# Nanobody substitutions against a Streptomyces acyl carrier protein

The target, an acyl carrier protein from Streptomyces: MTKGQPGGSSGRAAGEEQGTMAGAVYEKLVKILDETFGVEVEMIRAEATLSALELDSLAVAELAAMVQDEFGIKMSSADVGKGSTLAEVAAVIDAKMMSVAVAGS

The starting nanobody: QVQLVESGGGLVQAGGSLRLSCAASGFTTSNIVMAWYRQAPGKEREWVAAINAGGDITRYADSVKGRFTISRDNAKNTVYLQMNSLKPEDTAVYYCNVIEIGSSDELKQYWGQGTQVTVSA

Modelled complex:
């Protein structure tokens, strides 16, 4: 509800502002956890592990699949474990997106 | 080669029931997670339910808990979605989804072509 869109320096056509990929990735993860898995928003924090959010192996596999589809990257079960924090998952996604951009042109 | 064959969609009145099936074949491992998604016109695709490879762990979206039941028959590699007490807001194309976890921990994801479910008031 309080989505601020402070004016940014517009270097792109139409002056569209895009956040950092890590920020956008993290926001999407929060959305999936809240809307898909019903995790209480108050528990969704960057340092929370997937296990602390009560995500079992099924939920982790589903989350990884959603990330693959959403961002067009390849995930493995090693990339997201129940001991991974949300920050770590977001960083893995961001790194893979940077790798795809360099390789794919 | 992987094939997902969905069936069981159709038109039903509110309060009615449908049972969706998705027969999956061509996987190289038995470590597969199966799920149902749905997409209503003009909306983003929405996860509905999932079941683990062993069939003993299930999860549901809040909007369908108590009304939908996911199950699987591992001898047939088939996942089912029993949909009871259907509401018009359940109207969507329902997609079968399979996640295969390979020996290198790589996740391979497969989608069916979808089956239409229409719930009339």
């Amino acid at each position: 509800m309080t989505k601020g869109q402070p004016g940014g320096s517009s270097g792109r056509a139409a002056g569209e502002e895009q956040g950092t990929m890590a920020g956008a990735v993290y926001e999407k993860l929060v959305k999936i956890l809240d809307e898909t898995f019903g995790v209480e928003v108050e528990m969704i924090r960057a340092e929370a592990t997937l296990s602390a959010l009560e995500l079992d192996s099924l939920a982790v596999a589903e989350l990884a699949a959603m990330v693959q589809d959403e961002f067009g990257i390849k995930m493995s079960s090693a990339d997201v474990g129940k001991g991974s924090t949300l920050a770590e998952v977001a960083a893995v996604i961001d790194a893979k997106m940077m790798s795809v951009a360099v390789a794919g042109s | 080669q992987v094939q997902l064959v969905e069936s069981g969609g159709g038109l039903v009145q509110a309060g009615g029931s449908l049972r969706l099936s998705c027969a999956a074949s061509g996987f190289t491992t038995s470590n597969i997670v199966m799920a149902w998604y749905r997409q209503a016109p003009g909306k983003e695709r929405e996860w509905v339910a999932a079941i683990n490879a062993g069939g003993d762990i299930t999860r549901y979206a809040d909007s369908v808990k108590g009304r939908f039941t996911i199950s699987r028959d591992n001898a047939k590699n088939t996942v089912y979605l029993q949909m009871n007490s259907l509401k018009p807001e359940d109207t969507a194309v329902y997609y079968c989804n399979v996640i295969e976890i390979g020996s290198s921990d790589e996740l391979k994801q497969y989608w069916g072509q979808g089956t239409q479910v229409t719930v009339s008031a």

The target's site includes helical residues such as Leu58, Glu62, Ala65 and Met66, and loop residues such as Asp56 and Met75. Both chains are numbered sequentially, without an antibody numbering scheme.

All structures and binding outcomes here are computed predictions, not laboratory measurements. Each variant is made from, and compared with, the best design so far, called the template.

## 1. A50S and N97L

Problem: The binder's Ala50, in CDR2, rests against target Leu58 and Glu62, while Asn97 in CDR3 grazes Glu62. How does substituting both affect the design?

Solution: The variant is a poorer predicted binder, with no reliable pose. Either the added hydroxyl or the lost amide could be responsible.

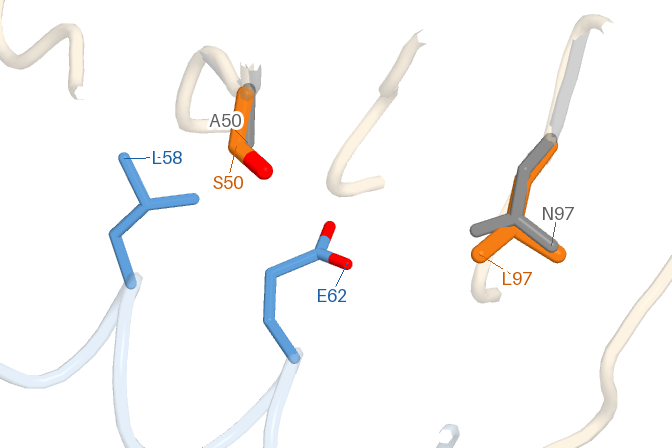
A50S and N97L overlaid on the template's pose near target Leu58 and Glu62, with old side chains gray, new ones orange and target residues blue. Throughout, dashed lines are the polar contacts of just the one model drawn; the text counts only contacts that most of the models share.

## 2. E106N and L107W

Problem: In CDR3, Glu106 brushes target Met75 and Ser76. Leu107 packs against both and shares a backbone hydrogen bond with Met75. What follows from this pair?

Solution: The pair is predicted to be damaging, and the complex becomes uncertain. Tryptophan may be too bulky, though its effect is not isolated.

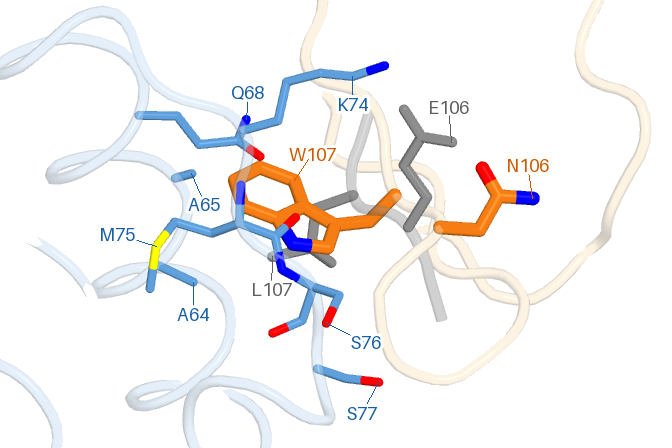
E106N and L107W overlaid on the template's pose near target Gln68, Met75 and Ser76.

## 3. I57L

Problem: Ile57 in CDR2 lies against target Leu58. Does moving its side-chain branch matter?

Solution: Yes, the variant is superior by the score and becomes the template. Leu57 packs against target Asp56 as well as Leu58, suggesting that its shape fits better. The gain comes despite losing a salt bridge between framework Arg45 and target Asp69.

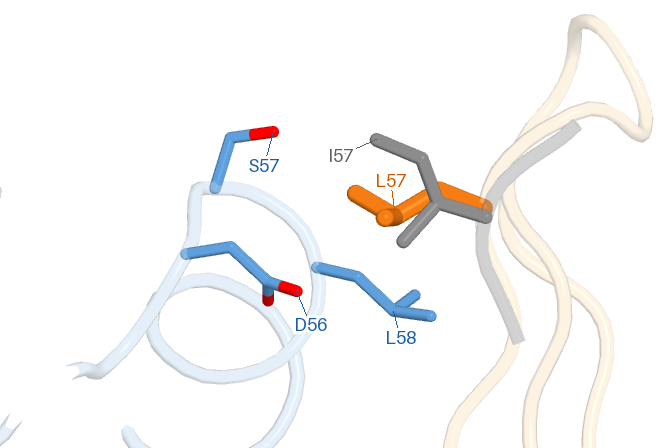
I57L beside target Asp56, Ser57 and Leu58.

## 4. A35R

Problem: Ala35 in CDR1 makes only marginal contact with target Glu62. What does a long, positive side chain do here?

Solution: The variant is less likely to bind, by the model. Arg35 packs against Glu62 and forms a salt bridge with it, and binder Glu106 reaches target Lys74. However, binder Tyr37 loses its hydrogen bond to Glu62, Ala50 loses contact with that residue, and Trp47 leaves target Met66. Arginine probably displaces more than it adds.

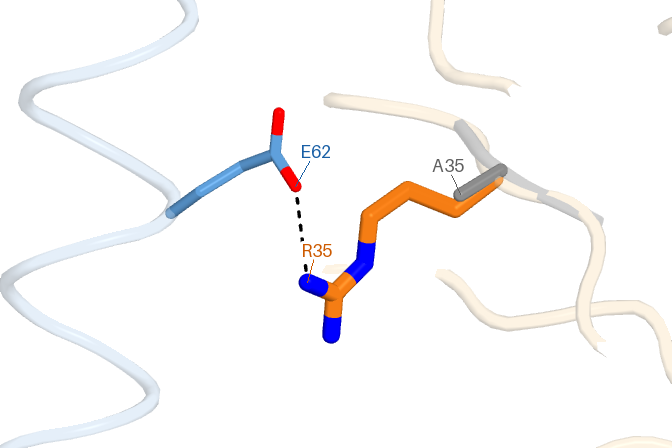
A35R near target Glu62, with the old binder overlaid on the new pose.

## 5. L57N

Problem: The binder's Leu57 packs against target Asp56 and Leu58. How does a polar residue of similar size compare?

Solution: Asparagine gives a poorer predicted binder. It hydrogen-bonds to Asp56 and still touches Leu58, while binder Glu106 meets target Lys74, but Asp105 loses its hydrogen bonds to target Ser77. An amide may be a less suitable neighbor for the nonpolar Leu58.

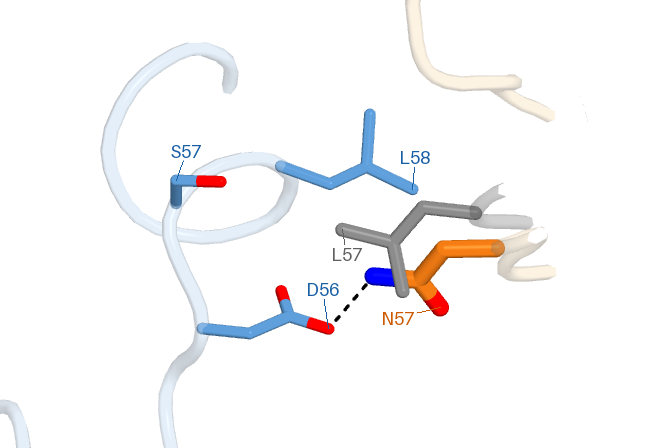
L57N beside target Asp56, Ser57 and Leu58.

## 6. T58V and R59Y

Problem: In CDR2, Thr58 skims target Leu58. Arg59 forms a salt bridge with target Asp56 and packs against Leu58 and Ala59. What happens when both change?

Solution: The variant is far inferior by the score and cannot be placed reliably. Tyrosine lacks the charge for the salt bridge, a plausible cause, although T58V may contribute.

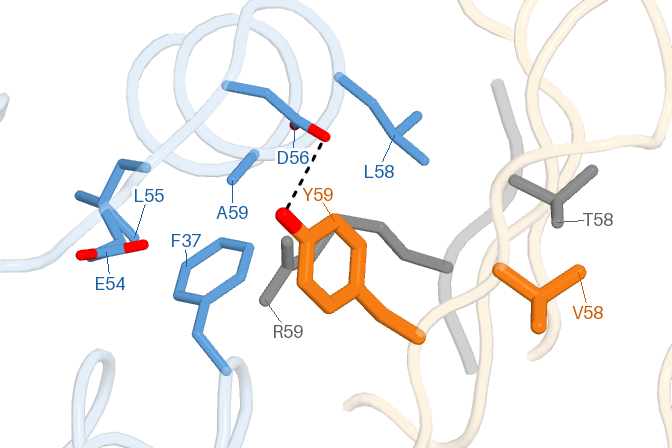
T58V and R59Y near target Asp56, Leu58 and Ala59.

## 7. A50K and L57Y

Problem: Binder Ala50 touches target Leu58 and Glu62, and binder Leu57 touches Asp56 and Leu58. What is the effect of enlarging both?

Solution: The pair is predicted to be severely damaging, leaving no dependable pose. Lysine could in principle pair with Glu62, but either substitution may crowd Leu58.

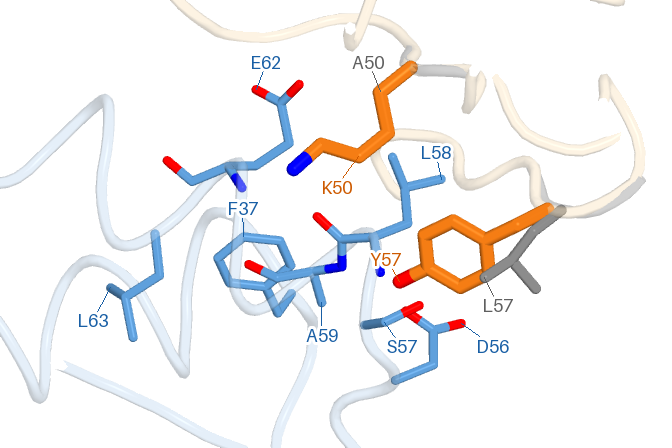
A50K and L57Y overlaid on the template's pose near target Asp56, Leu58 and Glu62.

## 8. D105G

Problem: Asp105 in CDR3 hydrogen-bonds to target Ser77, both backbone to backbone and through a side chain. What does removing its side chain do?

Solution: The substitution is predicted to be advantageous, and this variant becomes the template. Gly105 keeps only the backbone bond. Glycine's flexibility may help the loop settle, and shedding a negative charge may suit this acidic target.

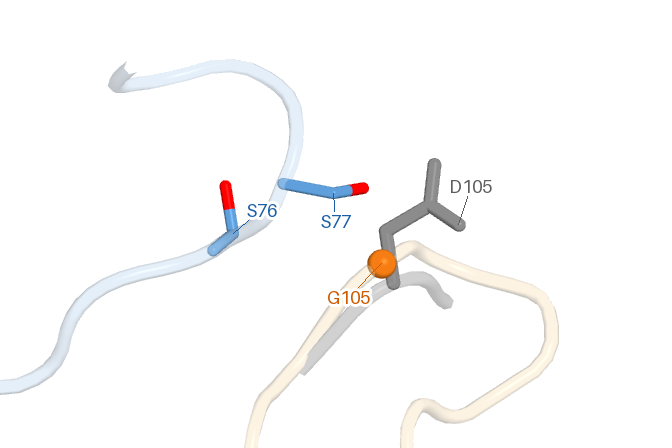
D105G beside target Ser76 and Ser77.

## 9. N52D and Q109Y

Problem: Asn52 in CDR2 now just brushes target Leu58. Gln109 in CDR3 packs against target Ala65 and hydrogen-bonds to Asp69. How does this pair fare?

Solution: By the model, the variant is much less likely to bind, and its pose is unresolved. Aspartate adds negative charge near an acidic surface, while tyrosine may not reproduce glutamine's bond. Either could be the cause.

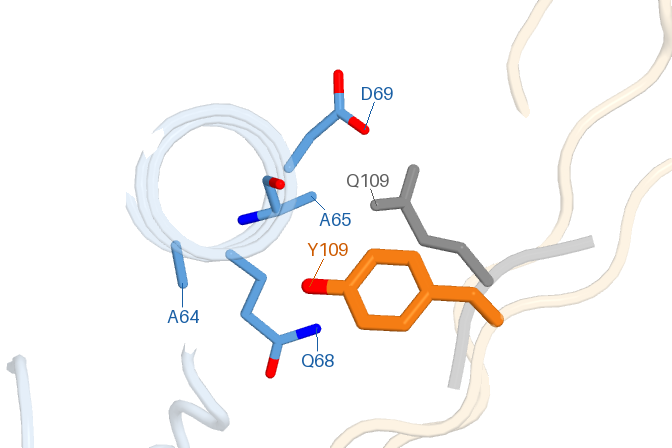
Q109Y near target Ala65, Gln68 and Asp69.

## 10. A50R and L57F

Problem: Binder Ala50 and Leu57 both pack against target Leu58, and Ala50 also meets Glu62. What do arginine and phenylalanine bring?

Solution: The result is a much poorer predicted binder with no trustworthy pose. As in variant 7, crowding seems likely, but neither position can be singled out.

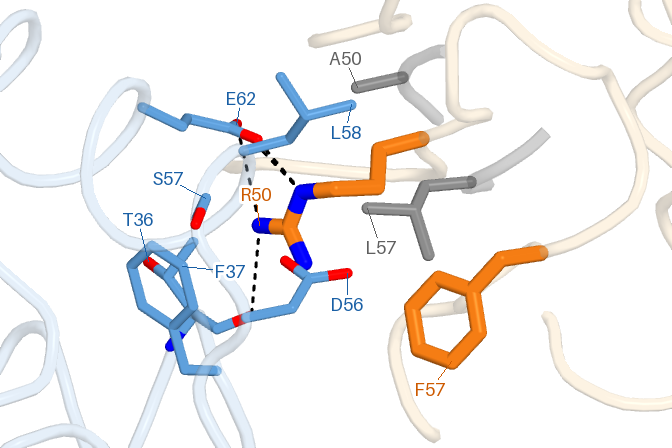
A50R and L57F near target Asp56, Leu58 and Glu62.

## 11. N52L

Problem: The binder's Asn52 lies at the edge of target Leu58. How does a hydrophobic replacement compare?

Solution: It is predicted to be highly damaging, and no convincing complex emerges. The faint original contact does not explain this; asparagine may help shape CDR2.

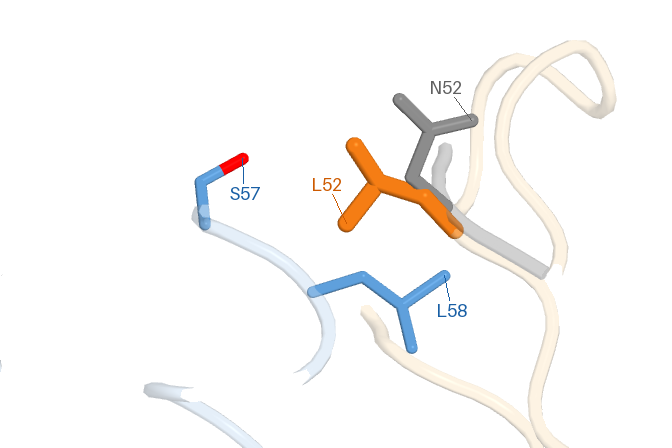
N52L near target Ser57 and Leu58.

## 12. L107S

Problem: The binder's Leu107 now packs against target Ala64 and Ser76, and its backbone hydrogen-bonds to Gln68 and Met75. What changes with a small polar residue?

Solution: The variant is far inferior by the score. The nanobody adopts a different pose, with Ser107 hydrogen-bonding to target Asp79. Leucine's nonpolar bulk probably helps anchor CDR3 in the template's position.

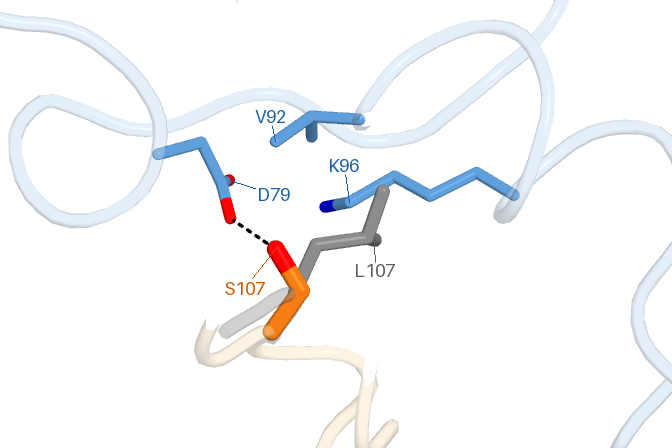
L107S near target Asp79, Val92 and Lys96, with the old binder overlaid on the new pose.

## 13. L107V

Problem: Binder Leu107 sits against target Ala64 and Ser76, with backbone bonds to Gln68 and Met75. How does a shorter hydrophobic residue fare?

Solution: Valine gives a poorer predicted binder, though the drop is smaller than with serine. Val107 keeps the backbone bonds and packs against target Ala65, Gln68, Met75 and Ser76, but no longer Ala64. Leucine's reach therefore seems to matter alongside its hydrophobicity.

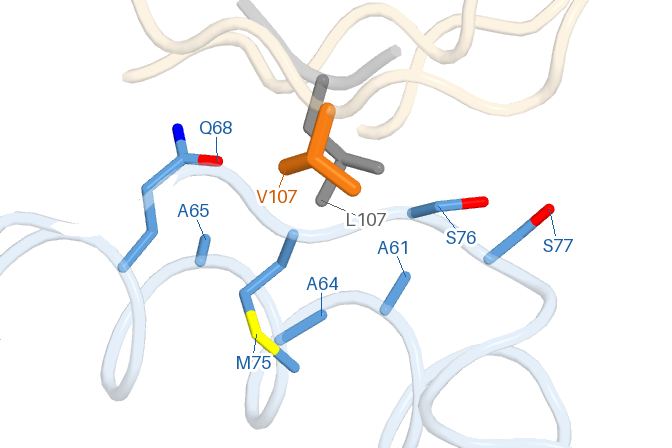
L107V among target Ala64, Ala65, Gln68, Met75 and Ser76.

## 14. I51P

Problem: Ile51 in CDR2 has only a glancing contact with target Leu58. What does proline do here?

Solution: The variant is far less likely to bind, by the model, and has no settled pose. Proline restricts the backbone and lacks an amide hydrogen, so it may distort the strand supporting CDR2.

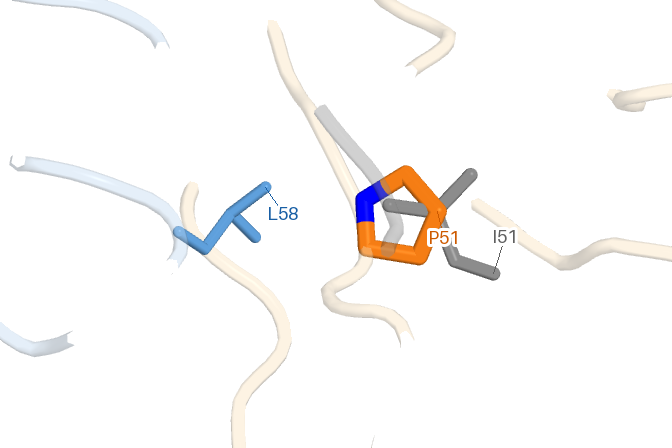
I51P overlaid on the template's pose near target Leu58.

## 15. G105V

Problem: The binder's Gly105 shares a backbone hydrogen bond with target Ser77. What happens when it gains a branched side chain?

Solution: The variant is inferior by the score. Val105 loses that bond, instead packing against target Ser76 and bonding to it through the binder's backbone, while Glu106 meets target Lys74. Since glycine outranks both aspartate and valine, the loop may need flexibility or room here.

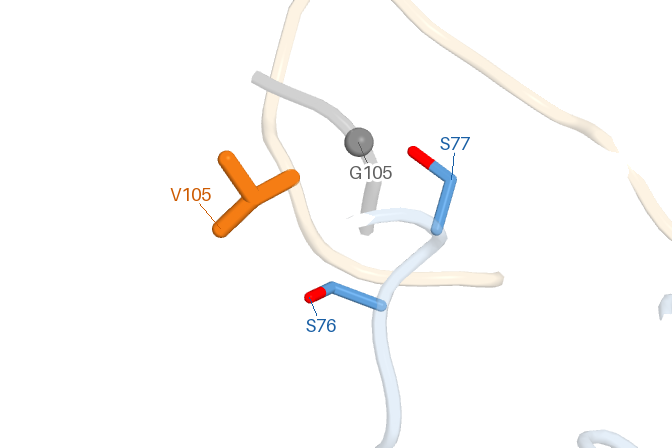
G105V beside target Ser76 and Ser77.

## 16. E106S

Problem: Glu106 in CDR3 lightly touches target Met75 and Ser76. Does a small, neutral residue make a difference?

Solution: The substitution is predicted to be tolerated, scoring about the same, and the template keeps glutamate. Ser106 makes the same faint contacts, suggesting that this side chain contributes little.

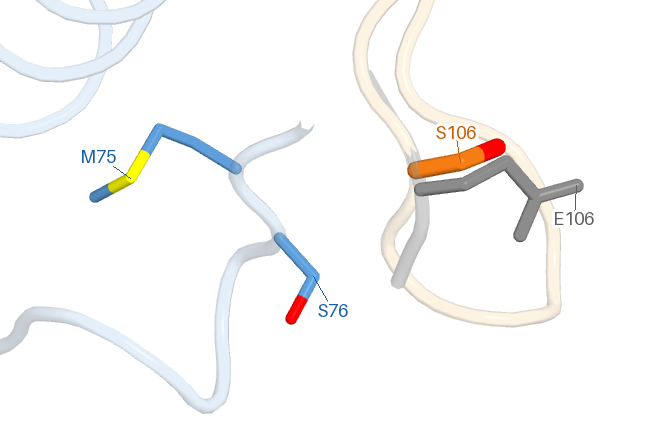
E106S near target Met75 and Ser76.

## 17. I32L and I51V

Problem: Ile32 in CDR1 has no consistent target contact, and Ile51 in CDR2 grazes target Leu58. What comes of these conservative substitutions?

Solution: The variant is a better predicted binder and becomes the template. Leu32 still has no consistent contact and Val51 still grazes Leu58, so their contacts do not explain the gain. Packing within the nanobody may improve, but neither substitution can be credited alone.

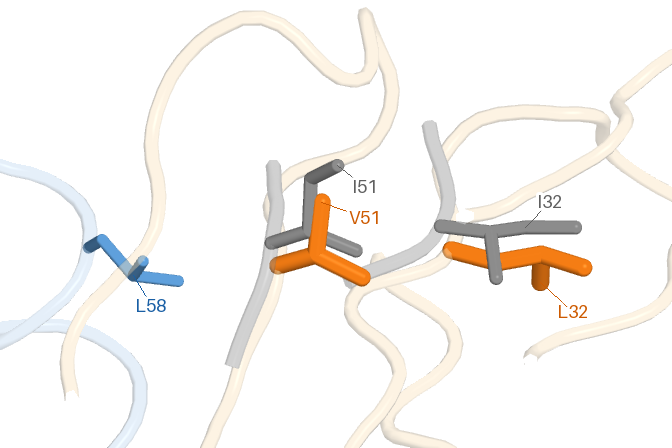
I32L and I51V, with target Leu58 shown.

## What the predictions favor

The best design is variant 17, carrying I32L, I51V, I57L and D105G. It is a far better predicted binder than the start, although confidence in its modelled interface is only moderate.

Its sequence: QVQLVESGGGLVQAGGSLRLSCAASGFTTSNLVMAWYRQAPGKEREWVAAVNAGGDLTRYADSVKGRFTISRDNAKNTVYLQMNSLKPEDTAVYYCNVIEIGSSGELKQYWGQGTQVTVSA

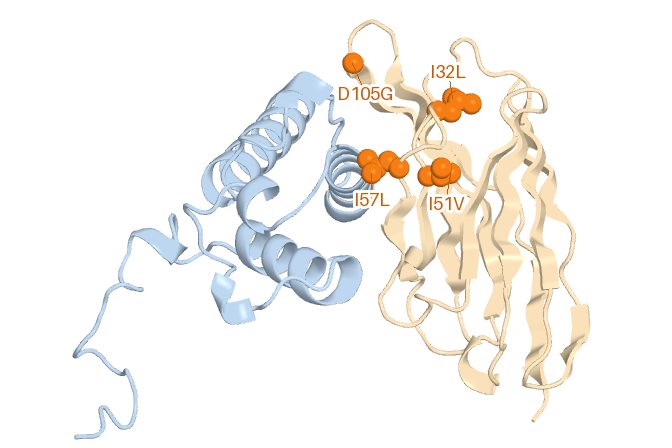
The final complex, with the target pale blue, the binder pale orange and side chains that differ from the start as orange spheres.

In the modelled complex, binder Val33, Ala50, Leu57 and Arg59 surround target Leu58, with Arg59 also forming a salt bridge to Asp56. Framework Trp47 covers target Thr36 and Met66, and binder Ile99 packs against Glu62 and Ala65. Further along CDR3, Gly105 and Leu107 make backbone bonds to target Ser77, Gln68 and Met75. Leu107 also packs against Ala64 and Met75, while Gln109 hydrogen-bonds to Ala65 and Asp69.

The predictions favor leucine at binder positions 57 and 107, glycine at 105, asparagine at 52, and the Leu32 and Val51 pair, while position 106 accepts serine as well as glutamate. Keeping a small Ala50, a positive Arg59 and a polar Gln109 looks prudent, though each was changed only alongside another residue. The predictions disfavor proline at 51, shorter side chains at 107, paired bulky substitutions around target Leu58, and new polar bonds, such as those from Arg35 or Asn57, that come at the expense of existing contacts.